The target was the chitin-binding type-2 domain-containing protein from Teratosphaeria, or possibly one domain of it.

Target sequence: MLTAMVGSSSTMHFSHVLPFVLLYYASNAIACKLYWGCSCAGKVTGNIDASATQLACTEFFGTFYDPSDYTCKAITYDNRMQNCKWLGKCEERTKIYGVYKDACD

Starting nanobody, numbered sequentially along the chain like the target: EVQLVESGGGLVQPGGSLRLSCVGSGRKFFWYAMGWYRQAPGQEPEFLARIEPTGGINYADSVKGRFTISRDLAKSTVYLQMDYLKPEDTAVYYCNAARPGTGDEAWGQGTQVTVSS

The two are predicted to dock like this:
């Protein structure tokens, strides 16, 4: 649908709007990446919430929480955590929304 | 590679104040404990203050109540506010960043603080 509407013609203004809008959304999609380690951090302070990190870590197969550095760590390459899903679990497991950011690397 | 650069040192009279800054680069610092040490000539390095990744703060007894550590992770910067300075505070001040539970650690080059009339 959208690809077919990319053909630029001066006669179909609404057709141009639809492909542009869809391309806009696609280009603005957050590129989530896979990481070996993640923590739940306060969005404003950057302080790691060790309890939230431990809770979120239970939601990811093949990971473990390391209390020595407050990190949820993947055991294997295939168990790496997607940072967007990680942030979701920080919020879901604490029931605190809009306060966290993912601290993944 | 983590790099740290201190600034804000200088000459100050007894009873005065200074604010040291330490700017980090090269990595994200949210997993790092960040802190301050000092060393006077012929002495062993002395721990002063540290902020843990969780935000927990510790001070050495020798500076508690006079020195205040803070950080701004968005600017990759840690600060040391030093009040009521004494001649005994004369030293080179170093910032440190270390990831707990690992051997990953970095030191700045140091900044001189001299407290003298």
């Amino acid at each position: 649908m959208l690809t077919a509407m990319v053909g630029s013609s001066s006669t179909m203004h609404f057709s141009h709007v639809l492909p542009f809008v869809l391309l806009y959304y696609a280009s603005n999609a957050i590129a989530c990446k896979l990481y070996w380690g993640c923590s739940c951090a306060g969005k404003v302070t950057g302080n790691i919430d060790a309890s939230a990190t431990q809770l979120a870590c239970t939601e990811f197969f093949g990971t473990f929480y390391d209390p020595s550095d407050y990190t949820c760590k993947a055991i294997t390459y295939d168990n790496r955590m997607q940072n967007c899903k990680w942030l979701g679990k920080c919020e879901e497991r604490t029931k605190i929304y809009g306060v966290y950011k993912d601290a993944c690397d | 590679e983590v790099q740290l650069v201190e600034s804000g040192g200088g000459l100050v009279q007894p009873g005065g104040s200074l604010r040291l800054s330490c700017v980090g680069s090269g990595r994200k610092f949210f997993w790092y404990a960040m802190g301050w040490y000092r060393q006077a000539p012929g002495q062993e390095p002395e721990f002063l203050a540290r902020i843990e990744p969780t935000g927990g703060i510790n001070y050495a007894d020798s500076v508690k109540g006079r020195f205040t550590i803070s950080r701004d992770l968005a600017k990759s910067t840690v600060y040391l506010q030093m009040d009521y300075l004494k001649p005994e505070d004369t030293a080179v001040y170093y910032c440190n960043a270390a990831r707990p539970g690992t051997g990953d650690e970095a030191w700045g080059q140091g900044t001189q603080v001299t407290v003298s009339s």

All structures and binding outcomes were computed from models of the complex, and none was measured.

## Trial 1: G55I

The first mutation placed isoleucine at G55 in the binder's CDR2, where glycine only grazed the target's N47. The predicted interaction lost a great deal of strength against the starting design, which remained the incumbent. The variant could not be placed on the target with confidence. Glycine permits tight turns and takes little room, so a branched side chain may have distorted or crowded the loop.

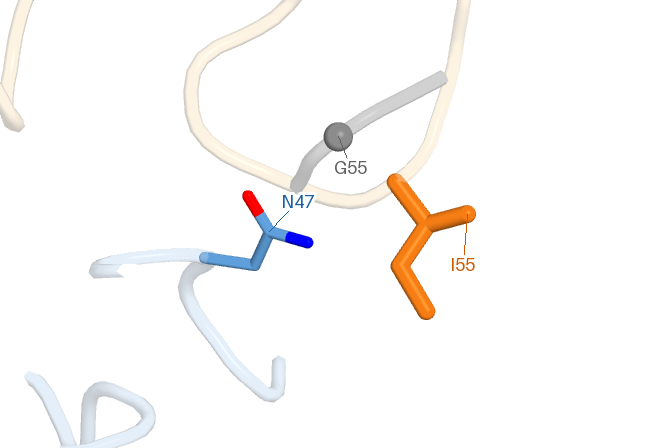
G55I laid onto the incumbent's pose near the target's N47, with the old residue in gray, the new side chain in orange and target residues in blue. Each close-up shows one of several predicted models, with close polar atoms joined by dashes; the text goes by what most predictions agree on, which may be fewer bonds.

## Trial 2: G101T

G101, in the binder's CDR3, lay in faint contact with the target's S68 and was changed to threonine. In silico, G101T lowered affinity, and it was not kept. The threonine packed against the target's S68 and D69 and hydrogen-bonded to D69, but the binder shifted on the target. That movement may have cost more than the added contacts returned.

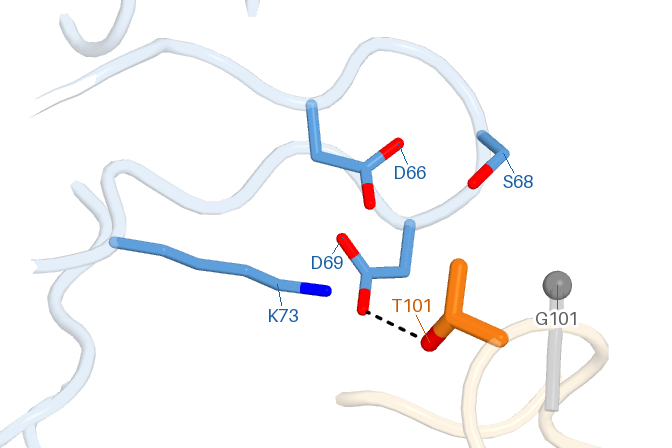
G101T with the target's D66, S68, D69 and K73.

## Trial 3: T54Q

The binder's CDR2 residue T54, which rested against the target's Y70, was replaced by the longer glutamine. Here the mutation reduced predicted binding, leaving the incumbent in place. Q54 still packed on Y70 and also formed a hydrogen bond to it, so the contacts did not explain the decline. One possibility was the cost of immobilizing a more flexible side chain.

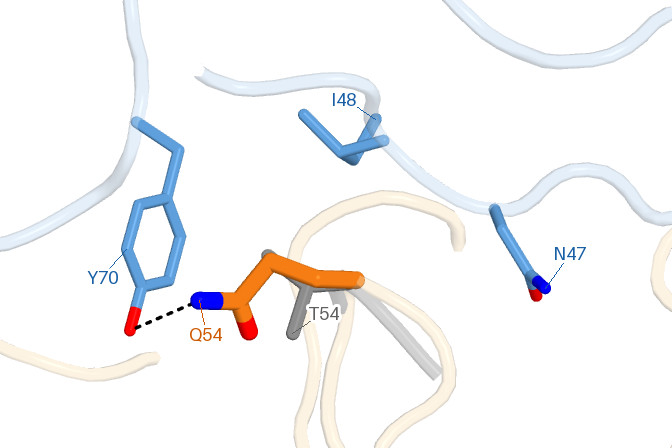
T54Q beside the target's N47, I48 and Y70.

## Trial 4: P53L

The binder's neighboring P53 packed against the target's Y70 and shared a backbone-to-backbone hydrogen bond with its I48. With leucine substituted, modelled binding trailed that of the incumbent, and the variant was set aside. No reliable binding geometry emerged. Leucine is hydrophobic but lacks the ring that restrains proline's backbone, which may have held CDR2 in register with I48.

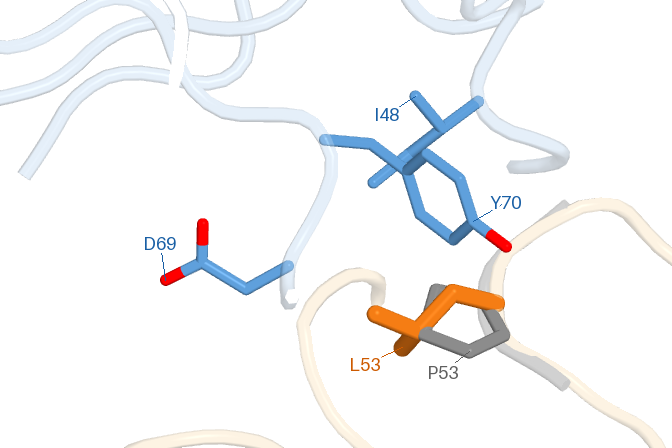
P53L among the target's I48, D69 and Y70.

## Trial 5: T54R

T54R exchanged the small threonine lying on the target's Y70 for a long, positively charged arginine. From the prediction, it seemed that this variant bound far less strongly than the incumbent, and it was dropped. Its placement on the target was uncertain. Arginine's size, its charge or both may have been hard to accommodate beside the aromatic ring.

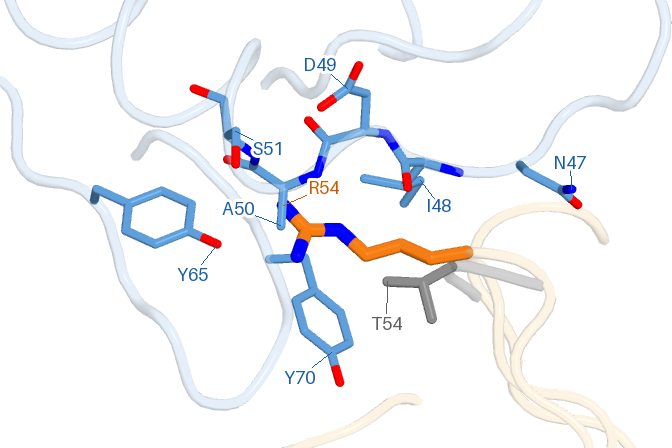
T54R laid onto the incumbent's pose, with target residues including N47, I48, D49 and Y70.

## Trial 6: T54S

Serine at binder position 54 retained the hydroxyl but removed the methyl group of the threonine that contacted the target's Y70. The binding outlook was likely negative, so threonine stayed. S54 no longer packed on Y70 and merely brushed the target's N47 and I48. This suggested that the methyl group supplied useful nonpolar contact with the tyrosine.

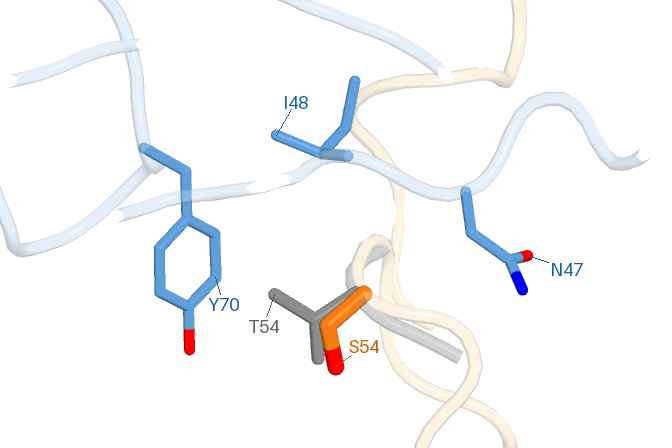
T54S near the target's N47, I48 and Y70.

## Trial 7: W31S

W31, in the binder's CDR1, packed against the target's G37, C38, I48, T71 and D105 and hydrogen-bonded to its S39. When it became serine, the computed interaction weakened sharply relative to the incumbent, which was retained. The model found no dependable arrangement of the complex. Serine can form hydrogen bonds, but it presumably left empty most of the surface that the indole had covered.

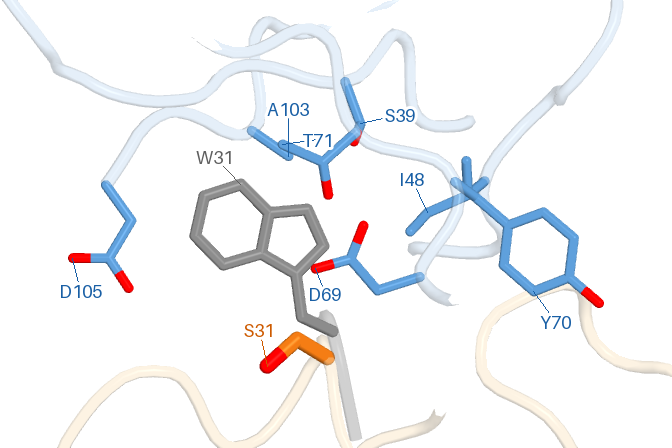
W31S with target residues including S39, I48, T71 and D105.

## Trial 8: P53I

Isoleucine was next tried in place of the binder's P53, the residue that met the target's Y70 and the backbone of its I48. In silico, P53I decreased affinity and was discarded. As with leucine, the binder's position was poorly determined. A different arrangement of the same hydrophobic bulk apparently could not stand in for the compact, rigid proline.

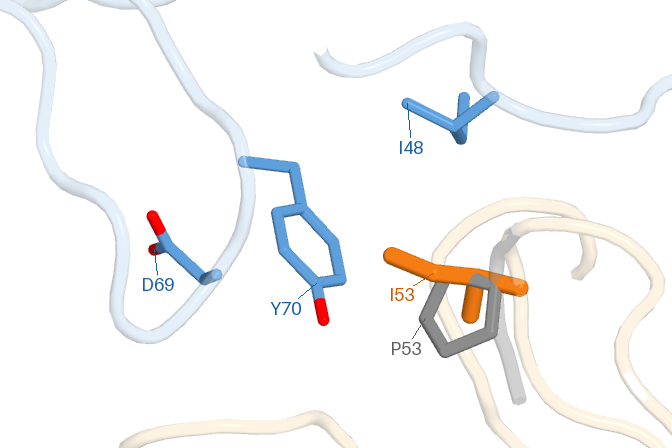
P53I among the target's I48, D69 and Y70.

## Trial 9: G55P

G55P put the most constrained residue where the binder's flexible glycine had skimmed the target's N47. Here the mutation cut predicted binding severely, and the incumbent stood. No convincing complex was obtained. Because the glycine had contributed so little direct contact, the loss more plausibly reflected a change in the CDR2 turn that presented P53 and T54.

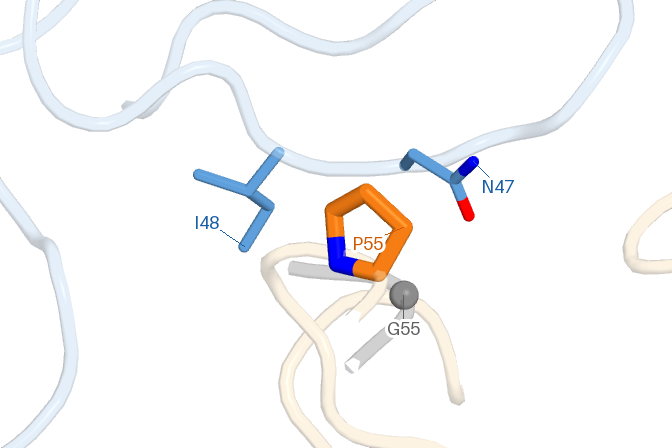
G55P next to the target's N47 and I48.

## Trial 10: W31N

Asparagine replaced the binder's W31, which spanned the target from G37 and C38 to I48, T71 and D105 and hydrogen-bonded to S39. Modelled binding fell far behind that of the incumbent, so tryptophan was kept. The docking was again unreliable. An amide offers an NH donor, as indole does, but the results with asparagine and serine together implied that the broad aromatic surface mattered.

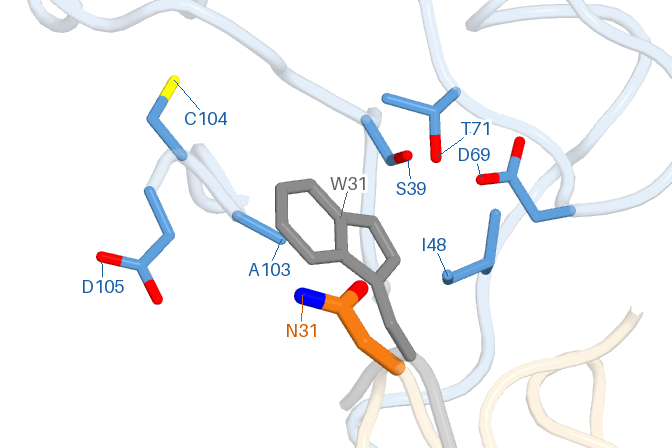
W31N laid onto the incumbent's pose, with target residues including S39, I48, T71 and D105.

## Trial 11: T54D

T54D introduced a negative charge where the binder's threonine packed on the target's Y70. The variant appeared, by computation, to bind less strongly than the incumbent and was not carried forward. It had no trustworthy pose from which to read contacts. A carboxylate is costly to remove from water and probably made a poor substitute for a small, partly nonpolar group.

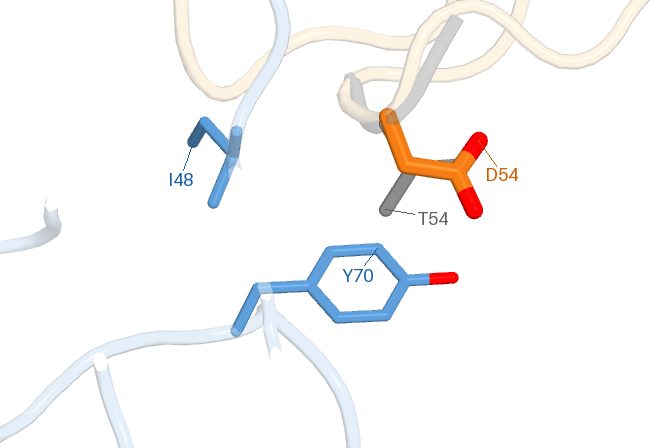
T54D beside the target's I48 and Y70.

## Trial 12: P53W

The binder's P53, set against the target's I48 backbone and Y70, was mutated to tryptophan. The predicted binding outlook was strongly negative, and the incumbent was unchanged. The model could not settle on a binding mode. The penalty exceeded those of leucine and isoleucine, consistent with a confined site in which extra bulk compounded the loss of proline's rigidity.

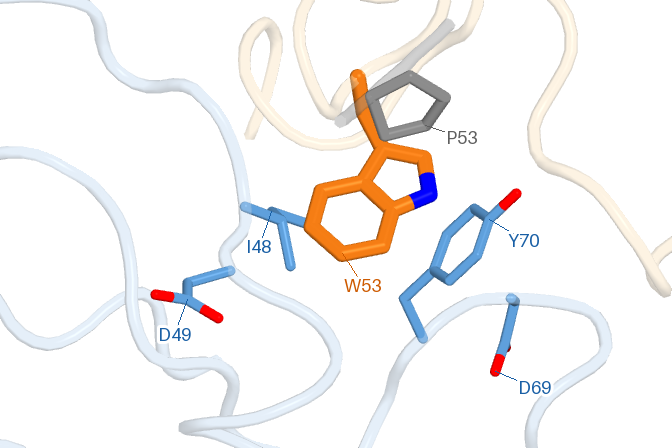
P53W laid onto the incumbent's pose near the target's I48, D49, D69 and Y70.

## Trial 13: T54P

Proline took the place of the binder's T54 against the target's Y70. The modelled interaction lost strength compared with the incumbent, and the mutation was rejected. P54 still packed on Y70, and the binder's R99 no longer lay close to the like-charged K73 of the target. Neither observation accounted for the decline, although losing the hydroxyl or stiffening the backbone beside P53 might have contributed.

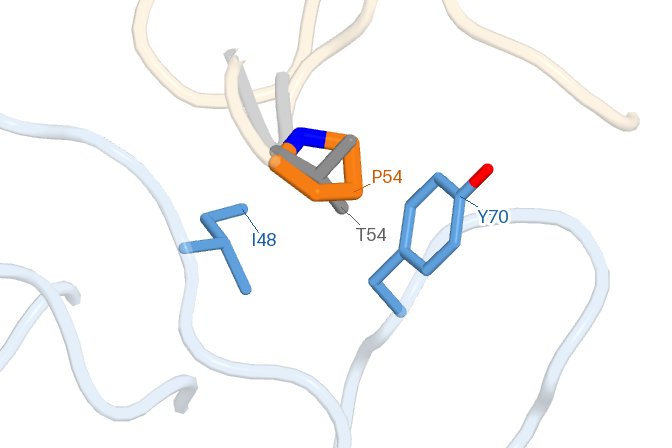
T54P beside the target's I48 and Y70.

## Trial 14: G55D

G55D added a short acidic side chain to the binder glycine at the fringe of the target's N47. In silico, it lowered affinity greatly and was not adopted. The variant lacked a credible pose. Hydrophobic, cyclic and charged replacements had now fared alike, pointing to a need for glycine's backbone freedom or small size.

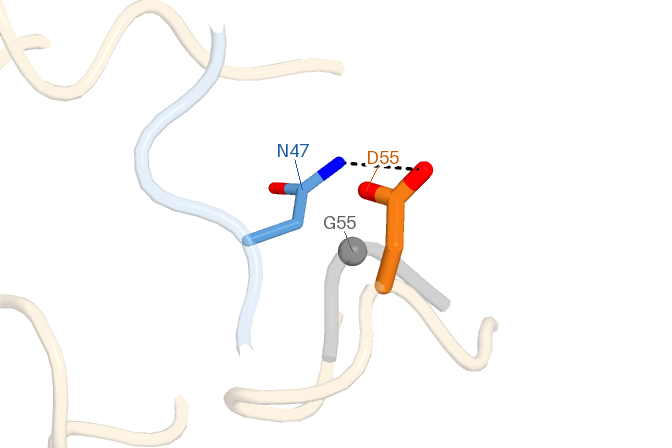
G55D next to the target's N47.

## Trial 15: P100N

P100, in the binder's CDR3, made only glancing contact with the target's S68 and D69 and was changed to asparagine. Here the mutation raised predicted binding markedly, and the variant became the incumbent. N100 formed a hydrogen bond to S68 that involved the backbone. The binder's R99, already salt-bridged to the target's D69, now packed on it too, while the binder's W31 lost its packing on the target's I48. Removing proline frees a backbone NH and relaxes the chain, which may have let CDR3 settle against this polar target loop.

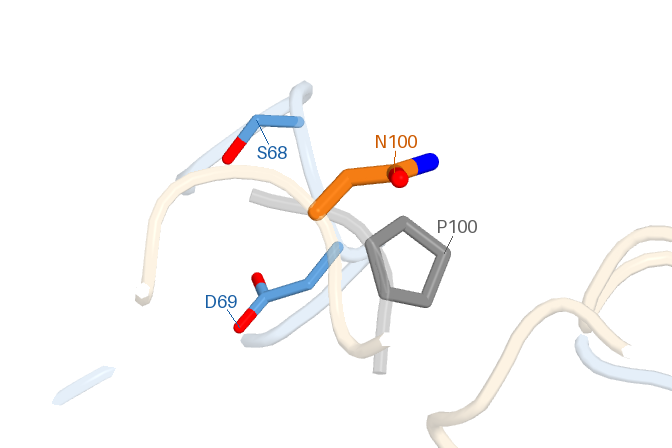
P100N with the target's S68 and D69.

## Trial 16: F30Y

On the P100N background, F30Y added a hydroxyl to the CDR1 phenylalanine that packed on the target's A103. Computed binding surpassed that of the incumbent, and the double mutant took its place. Y30 packed against the target's A41, G46, K101 and A103 and hydrogen-bonded to K101. The binder's K28 also gained a hydrogen bond to the backbone of the target's C104.

The binder's W31 regained the target's I48 and added A103, while giving up its packing on G37 and C38 and a hydrogen bond to T71. The new hydroxyl probably anchored the ring at K101 and helped to reseat CDR1 as a whole.

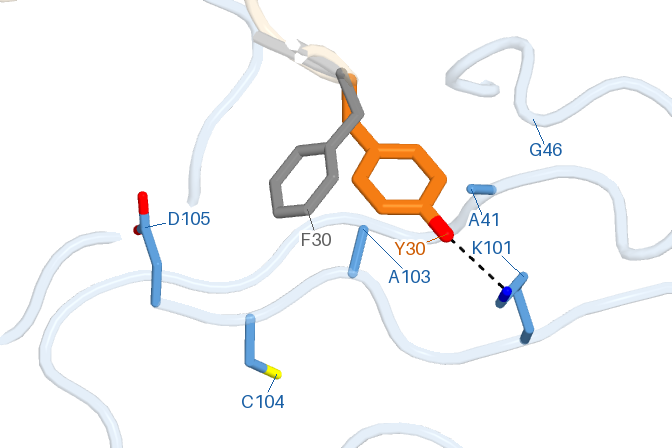
F30Y with target residues including A41, G46, K101 and A103.

## Trial 17: G55I

G55I was tested again, now alongside F30Y and P100N, at the binder glycine that still lightly touched the target's N47. According to the model, the variant seemed to bind much less strongly than the incumbent, and glycine was retained. Once more the complex was not confidently defined. The gains in CDR1 and CDR3 evidently did not offset the presumed disturbance of CDR2.

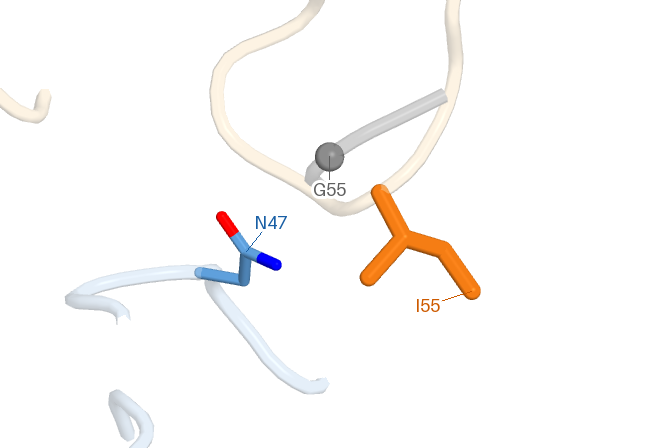
G55I laid onto the double mutant's pose near the target's N47.

## The final design and the target's preferences

The best design carried F30Y and P100N. Its interface was modelled with confidence, and its predicted binding was far stronger than that of the starting nanobody.

Final sequence: EVQLVESGGGLVQPGGSLRLSCVGSGRKFYWYAMGWYRQAPGQEPEFLARIEPTGGINYADSVKGRFTISRDLAKSTVYLQMDYLKPEDTAVYYCNAARNGTGDEAWGQGTQVTVSS

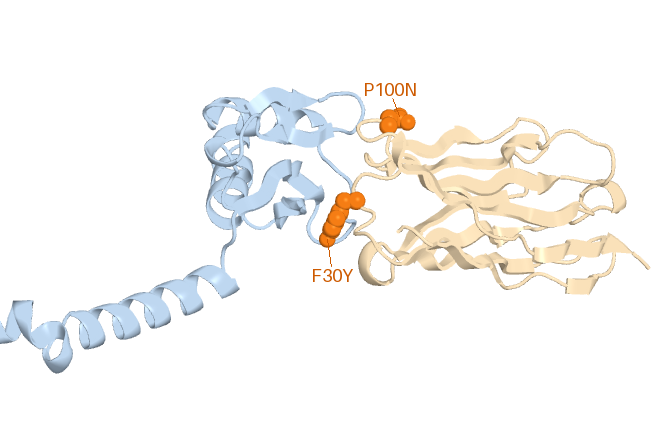
The whole final complex, with the target in pale blue, the binder in pale orange and the side chains of Y30 and N100 as orange spheres.

The predictions favored two aromatic residues in CDR1. Tyrosine at binder position 30 combined packing on the target's A41, G46, K101 and A103 with a hydrogen bond to K101. Tryptophan at 31 covered the target's I48, A103, C104 and D105 and hydrogen-bonded to S39. In CDR2 they favored the original compact turn: proline at 53 against the target's I48 backbone and Y70, threonine at 54 on Y70, and glycine at 55. In CDR3 they favored asparagine over proline at 100, where it finally packed on the target's S68, and glycine over threonine at 101.

Other binder residues supported the interface but were never varied. R99 formed salt bridges with the target's D69 and D105 and a hydrogen bond to T71, despite the nearby positive charge of K73. K28 bonded to the target's C104 backbone, and the framework residues R71 and L73 met its N47 and G46, respectively.

The changes to avoid, on these predictions, were small polar residues at binder position 31, larger hydrophobic residues at 53, any tested replacement at 54, especially arginine, and the addition of a side chain at 55. Extra hydrogen bonds did not suffice at 54 or 101. The target appeared to reward polar contacts at its S68 and K101, made while the binder kept its tryptophan and its CDR2 turn.